A nanobody against restriction endonuclease subunit M

The target is restriction endonuclease subunit M from Gammaproteobacteria, possibly a single domain of it.

Target sequence: MNIKKLSEIMEVRAGHTFRGKAEDGSRNDGYKVVQIKDIREGGVDFSTLPFAAVELGKAKNILHSDDILIPLRGNRIEAALITLPNELPVITTNQIAILSAPRADVKSAYICWYLNSNEGRSQISRLKVGSVISNIGLKDLSNLPVPLPNLHTQIKIAKAYKNWISQKKILESLTNNGEKILDTFCTKLLREDP

Starting nanobody, numbered sequentially along the chain: QVQLVESGGGSAQPGGSLRLSCAVSGSTDNINRMGWFRQAPGKQRELVARIFRRSGMINYADSVKGRFTISRDNGWNTVYLQSNSLKPEDSAVYYCNVQVYDEDDLDLDDYWGQGTQVTVSS

Modelled complex:
Amino acid sequence: MNIKKLSEIMEVRAGHTFRGKAEDGSRNDGYKVVQIKDIREGGVDFSTLPFAAVELGKAKNILHSDDILIPLRGNRIEAALITLPNELPVITTNQIAILSAPRADVKSAYICWYLNSNEGRSQISRLKVGSVISNIGLKDLSNLPVPLPNLHTQIKIAKAYKNWISQKKILESLTNNGEKILDTFCTKLLREDP
Amino acid sequence: QVQLVESGGGSAQPGGSLRLSCAVSGSTDNINRMGWFRQAPGKQRELVARIFRRSGMINYADSVKGRFTISRDNGWNTVYLQSNSLKPEDSAVYYCNVQVYDEDDLDLDDYWGQGTQVTVSS
């Protein structure tokens, strides 16, 4: 198995450094911002993101499709593969690393799967510093060892991973719908009690 | 589906120039990025230049910065590589690459051309 440092196969950079809060609820245009709380189930729901507390043109490291976001803080680290179907510019914070610009023989979805796998999480856990809230240094993340099989194997793993992420999204939606139906029905019964 | 055809390769003297073109056919509405890669004999394929649709951001390999310029037409139907101040170490097969969002697969697909040879005499 060929093992490579993460920085040998992708660019590793931090997100934008904000002076205060990353989001600005009073804005109705500009960058959208991804924060750690927005990363769930291997992805980001871009339709729910708030506008960033920075003017257009003042931020660097705009996100692109095929980028991977990985939190640098927290006890549970979950990587997200980015797919941006529209033109609205999106950034993230300096608490999140941006993995981009993969080599020609590297599939980003494979890397994202690895980072979220049991082995990948174990390797990331070895980088954590701090006893209460764990932090990962950008340099240490850059040196993370990553197994790099041939591209054919990466593509197989990537397809299986993307299919599962899609299935998880459907299951989450069904669960949420079921909970809403139950609440609505039971609330009606409660309120119809003479 | 996307198909790519490279052109403009050939021979050059050290210090000379070549302009590579890549014609992109098929659906181009969902292009994420376009670029040029190269592969010399016995070496791995490496990035030369890449341009992103969303931001217009361009990445160049350090070995070509200041010498090569990537560009594209307004419709994203053609990507160009203007290769100036050519060196013998620039000799390689140059490949066009286009990454497209596939709505059917809900995934990003990479498409590659057949390659065009660039040879710089020593």
């Amino acid at each position: 198995m060929n093992i490579k440092k993460l920085s040998e196969i992708m660019e590793v950079r931090a997100g934008h450094t904000f002076r205060g809060k990353a989001e600005d609820g009073s804005r109705n245009d500009g960058y959208k911002v991804v924060q750690i709380k927005d990363i769930r189930e291997g992805g980001v729901d871009f339709s729910t993101l708030p506008f960033a507390a920075v003017e257009l043109g003042k931020a660097k490291n705009i996100l692109h499709s095929d980028d991977i976001l990985i939190p640098l803080r927290g006890n549970r680290i979950e990587a997200a593969l980015i797919t941006l179907p529209n033109e609205l510019p999106v950034i993230t914070t300096n608490q999140i690393a941006i993995l981009s610009a993969p080599r020609a023989d590297v599939k980003s979805a494979y890397i994202c799967w690895y980072l979220n796998s049991n082995e990948g999480r174990s390797q990331i856990s070895r980088l954590k510093v701090g006893s209460v809230i764990s932090n990962i240094g950008l340099k240490d993340l850059s040196n993370l060892p990553v197994p790099l099989p041939n591209l054919h194997t990466q593509i197989k793993i990537a397809k299986a991973y993307k299919n599962w992420i899609s299935q998880k999204k459907i299951l989450e939606s069904l669960t949420n719908n079921g909970e809403k139906i139950l609440d609505t029905f039971c609330t009606k019964l409660l309120r119809e009690d003479p | 589906q996307v198909q790519l055809v490279e052109s403009g390769g050939g021979s050059a003297q050290p210090g000379g120039s070549l302009r590579l073109s890549c014609a992109v056919s098929g659906s181009t509405d969902n292009i994420n990025r376009m670029g040029w890669f190269r592969q010399a004999p016995g070496k791995q394929r490496e990035l030369v230049a890449r341009i992103f649709r969303r931001s217009g951001m361009i990445n160049y390999a350090d070995s070509v910065k200041g010498r090569f310029t990537i560009s594209r037409d307004n419709g994203w139907n053609t990507v160009y590589l203007q290769s100036n101040s050519l060196k013998p170490e620039d000799s390689a097969v140059y490949y066009c690459n286009v990454q497209v969002y596939d709505e059917d697969d809900l995934d990003l697909d990479d498409y590659w051309g057949q390659g065009t040879q660039v040879t710089v005499s020593s």

All structures and effects here come from comparing computer predictions of the interface, and none is measured.

Trial 1 makes the edit S55->T in the binder's CDR2. If this edit were made, binding would probably be compromised. Threonine keeps the hydroxyl and adds a methyl group, but neither design settles reliably on the target, so no contact explains the drop. The starting design remains the parent.

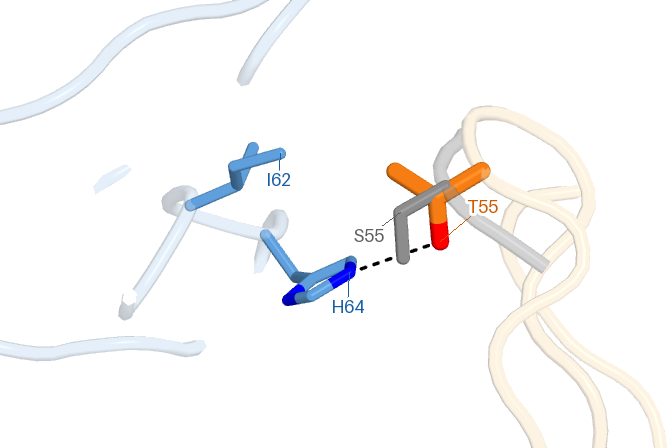
S55->T near target I62 and H64, with the old side chain in gray, the new one in orange and target residues in blue. Dashes in these pictures mark polar contacts in a single prediction; the text follows the consensus of the predictions, so the two can differ.

Trial 2 pairs N32->L in CDR1 with Q99->Y in CDR3. When they are introduced, the predicted complex is weaker. Both replace an amide with a larger, more hydrophobic side chain. The binder's placement stays uncertain, and the loss cannot be assigned to either edit. Neither is kept.

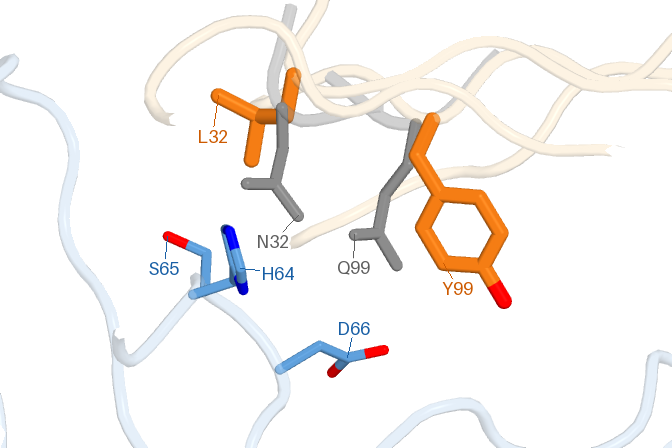
N32->L and Q99->Y with target H64, S65 and D66.

In trial 3, introducing R54->G in CDR2 and Y101->F in CDR3 lowers the binder's predicted affinity. One edit removes a long, positive side chain and the other a hydroxyl. There are still no dependable contacts to compare, and the parent is unchanged.

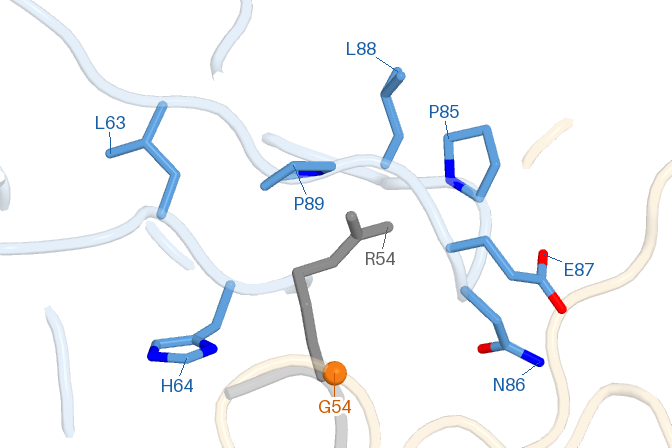
R54->G with target L63, H64 and P85 to P89.

Trial 4 tries R54->W alone, which would probably impair binding. A bulky aromatic ring in place of the flexible arginine leaves the binding mode unresolved, so the cause is unclear. The edit is dropped.

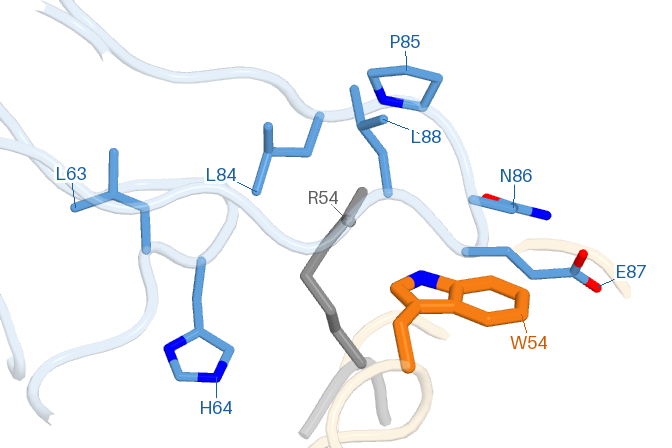
R54->W with target L63, H64 and L84 to L88.

Trial 5 combines R54->Q with L106->Q in CDR3. With both in place, the modelled complex is tighter. The binder now takes up a defined position, in which its Q54 hydrogen-bonds to the backbone of target L88, while Q106 makes no consistent contact. A neutral amide is a natural partner for exposed backbone, so Q54 is a plausible source of the gain, although the edits are not separated here. Both are carried into the new parent.

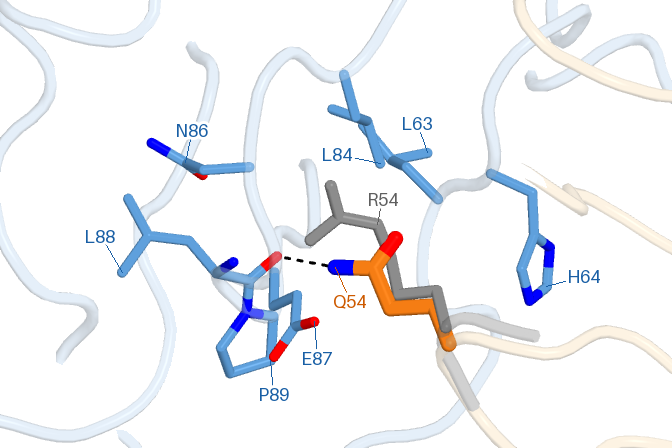
R54->Q with target L63, H64, L84 and N86 to P89.

In trial 6, introducing Q54->G lowers predicted affinity. Glycine has no side chain to reach the backbone of target L88, and the binder's placement becomes uncertain again. Since Q106 is still present, this suggests that the glutamine at 54 contributes in its own right. The parent keeps it.

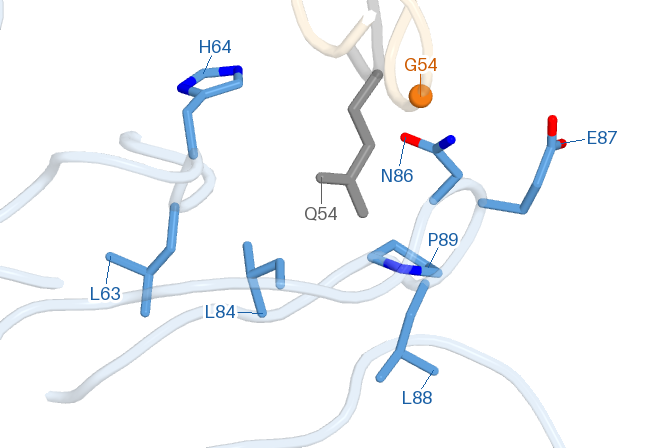
Q54->G with target L63, H64, L84 and N86 to P89.

Trial 7 makes N32->S in CDR1. Binding would probably be severely compromised. In the parent, N32 rests against the target's loop residue S65 and hydrogen-bonds to its backbone. Serine is also polar but is shorter and may not span the gap, and the variant has no well-defined binding mode. N32 stays.

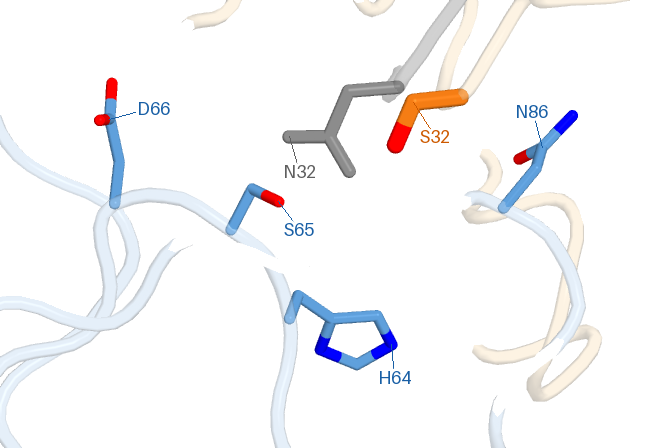
N32->S with target H64, S65, D66 and N86.

Trial 8 brings together F52->I in CDR2 and D107->S in CDR3, and the predicted complex is much weaker. The parent's F52 lies against target H64, while its D107 touches K162 on a target helix and forms a salt bridge with it. The edits remove both the flat ring and the negative charge, and the binder no longer docks convincingly. Either loss could be responsible, and both edits are discarded.

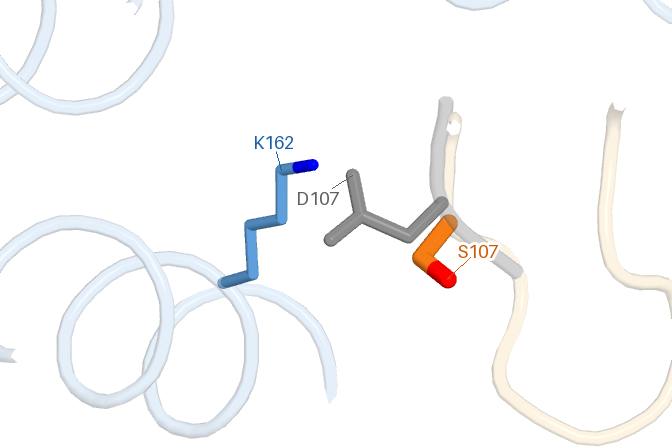
D107->S with target K162.

In trial 9, introducing R33->P into CDR1 sharply lowers predicted affinity. The binder's R33 forms a salt bridge with D66, on a target strand. Proline cannot pair with that carboxylate and also constrains the backbone next to N32, and either effect could explain why no clear complex emerges. R33 is retained.

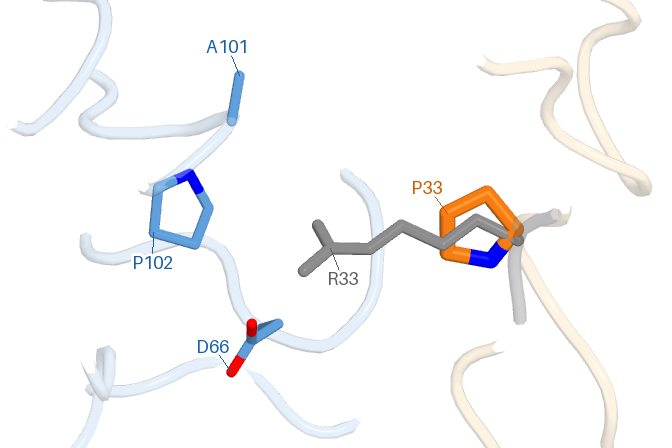
R33->P laid onto the parent's pose, with target D66, A101 and P102.

Trial 10 tests N59->S in CDR2, which would probably weaken binding. The parent's N59 only grazes target E11 and A101, yet the variant loses its defined placement. Such light contacts do not readily explain the result. The edit is not kept.

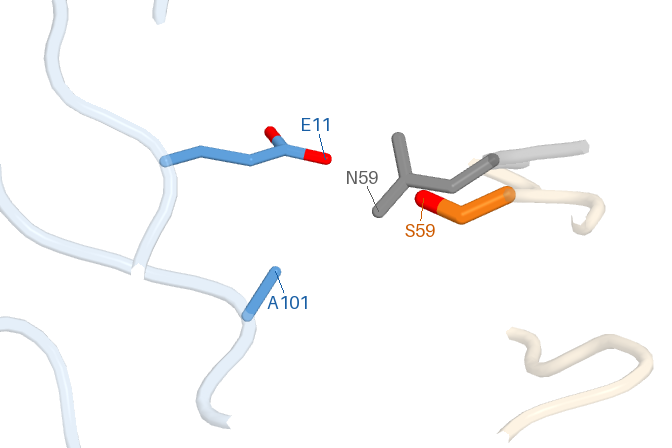
N59->S with target E11 and A101.

Trial 11 makes Q54->F and Q106->L, the latter restoring the starting residue. When both are introduced, the modelled complex is far weaker and its arrangement uncertain. Phenylalanine cannot reproduce Q54's hydrogen bond to the backbone of target L88, whereas Q106 has no regular contact to lose. This fits the poor showing of glycine and tryptophan at 54, though the leucine may share the blame. The parent keeps both glutamines.

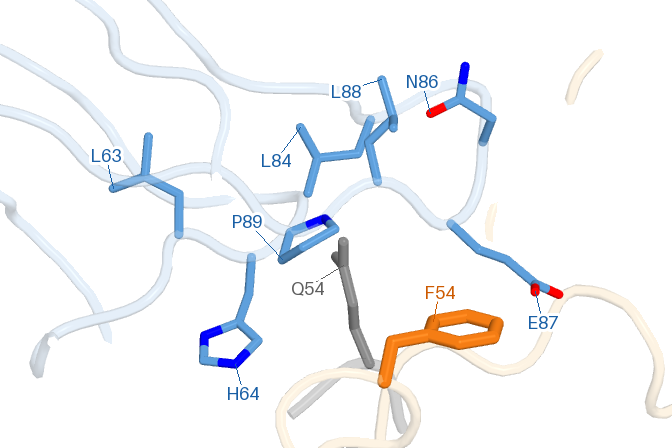
Q54->F laid onto the parent's pose, with target L63, H64, L84 and N86 to P89.

In trial 12, introducing N32->E greatly reduces predicted affinity, and the binder has no settled position. Glutamate is longer than asparagine and its side chain cannot donate a hydrogen bond, so it may be unable to engage the backbone of target S65 in the same way. It would also bring a negative charge near target D66. The parent is unchanged.

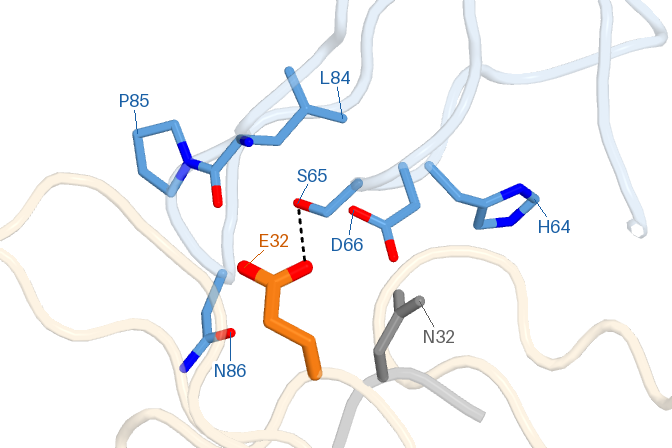
N32->E with target H64 to D66 and L84 to N86.

Trial 13 makes T28->I and N32->A, both in CDR1. Binding would probably suffer badly. The parent's T28 has no persistent contact with the target, while alanine at 32 lacks the amide that meets target S65. The variant cannot be placed with any certainty. Position 32 is the likelier cause, given the single edits there, but T28->I is not tested alone. Neither edit is carried forward.

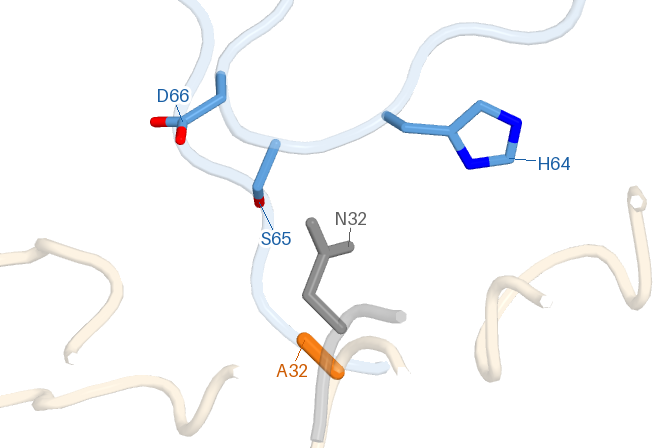
N32->A with target H64, S65 and D66.

Trial 14 combines N32->I with M57->S in CDR2, and the predicted complex is much weaker. Isoleucine offers no side-chain hydrogen bond to target S65, and serine removes most of the methionine surface that lies against target H64. No reliable binding mode remains, and the two effects cannot be told apart. Both edits are dropped.

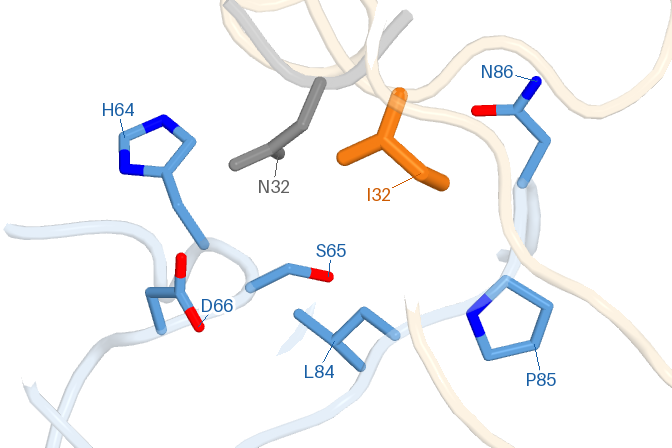
N32->I with target H64 to D66 and L84 to N86.

In trial 15, introducing F52->Y into CDR2 raises predicted affinity. Tyrosine sits against target H64 just as phenylalanine does, preserving the meeting of two rings. The added hydroxyl has no identified partner, so the contacts leave the gain unexplained. The Y52 design becomes the parent.

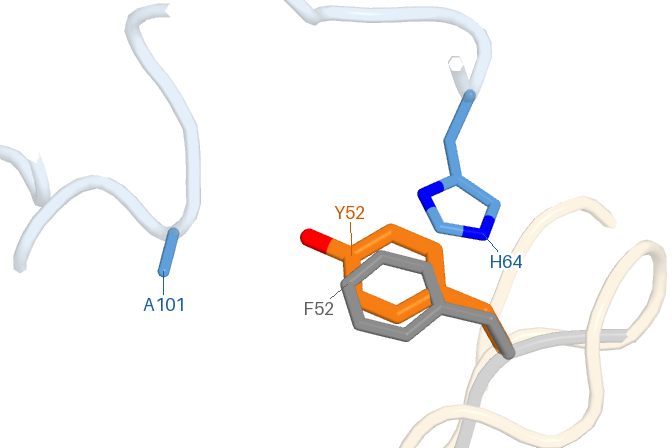
F52->Y with target H64 and A101.

Trial 16 makes R50->D in CDR2, which would probably cost a great deal of binding. The parent's R50 hydrogen-bonds to the backbone of target P102, where the carbonyl oxygen needs a donor. Aspartate is short, negative and unable to donate, a likely reason why the variant finds no clear position. R50 stays.

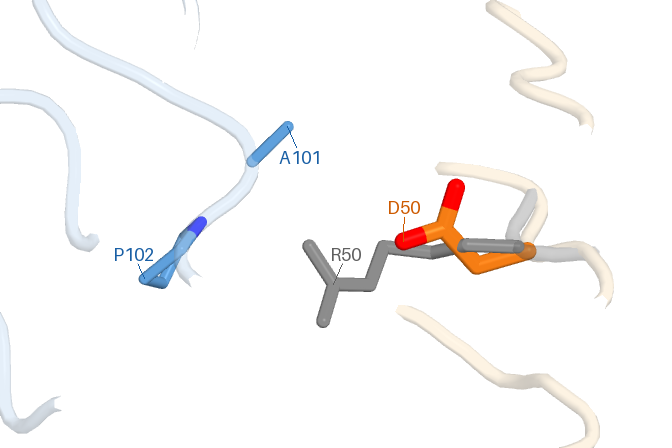
R50->D laid onto the parent's pose, with target A101 and P102.

Trial 17 returns to S55->T, now in a parent carrying Y52, Q54 and Q106. When it is introduced, the predicted complex is tighter. S55 touches target I62 and H64 and hydrogen-bonds to H64; T55 keeps the bond and contact with H64 but leaves I62. Elsewhere, the binder's Q54 loses a hydrogen bond that it makes in this parent to the backbone of target E87. In CDR3, D107 gains a salt bridge with target K107, and Q106 and L108 gain backbone hydrogen bonds with target K162 and K107, respectively.

The benefit may therefore come from a small shift in how the whole binder sits. The same edit is unfavorable in trial 1, so its value appears to depend on the rest of the design. T55 joins the parent.

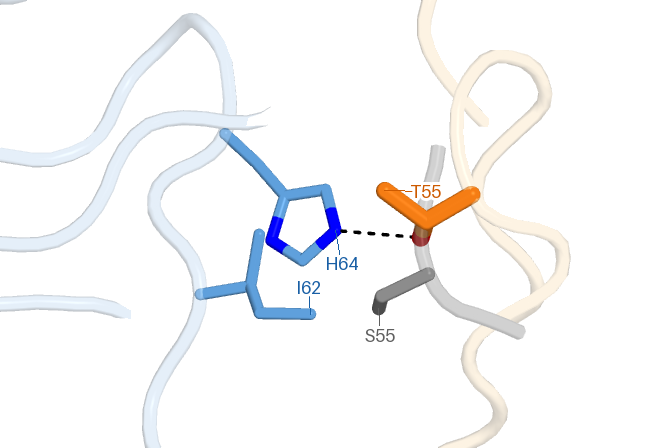
S55->T with target I62 and H64.

In trial 18, introducing L108->W into CDR3 greatly raises predicted affinity. L108 lies against target S65 and D66 and has a backbone hydrogen bond with target K107. W108 keeps all of this and also reaches target T83, both resting on it and hydrogen-bonding to it. The indole probably suits this fairly polar patch because it offers a broad surface together with an NH donor.

Nearby, the binder's D109 gains a salt bridge with target K107. There are apparent costs too: binder D107 loses its salt bridge with target K162 and comes close to the like charge of target D66, and binder R33 no longer lies snugly against D66, though their salt bridge survives. W108 is kept.

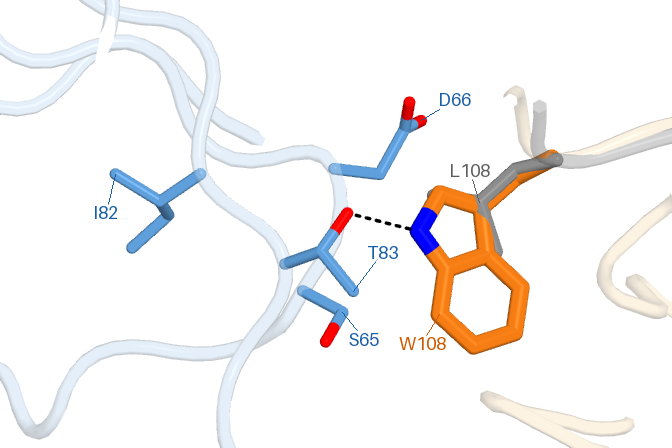
L108->W with target S65, D66, I82 and T83.

The best design overall carries F52->Y, R54->Q, S55->T, L106->Q and L108->W. It has a confidently modelled interface and is predicted to bind far better than the start.

Final sequence: QVQLVESGGGSAQPGGSLRLSCAVSGSTDNINRMGWFRQAPGKQRELVARIYRQTGMINYADSVKGRFTISRDNGWNTVYLQSNSLKPEDSAVYYCNVQVYDEDDQDWDDYWGQGTQVTVSS

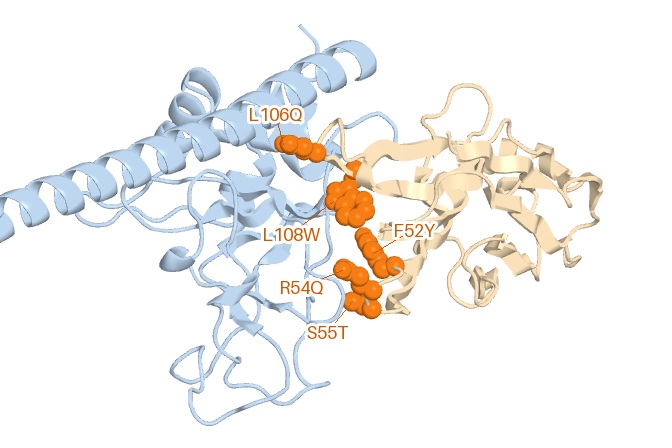
The whole final complex, with the target in pale blue, the binder in pale orange and side chains that differ from the start as orange spheres.

The predictions favor a binder that surrounds the target's H64, S65 and D66. Target H64 is met by an aromatic ring at binder position 52, preferably tyrosine, along with M57 and the hydroxyl of T55. The backbone of target S65 pairs with binder N32, for which no tested replacement is favored. Target D66 takes a positive partner in R33 and a hydrogen bond from Q99. Position 54 favors glutamine, whose backbone partner on the target varies between models and is N86 in the final one.

In CDR3, the predictions favor a large ring with a donor at 108, reaching target T83, which binder Y101 also touches. The acidic D107 and D109 pair with target K107, while binder residues 105 to 107 lie along the helix bearing K159 and K162. Binder R50 ends up against target A101, and framework residues F37, R45 and W112 gather around target A104, though these framework positions are untested.

The predictions argue against shortening N32 or N59, making position 32 acidic or hydrophobic, placing proline at 33 or aspartate at 50, and using glycine or an aromatic residue at 54. They favor keeping the polar partners of the target's exposed backbone and charged groups, and adding bulk where it preserves existing contacts and brings a new one.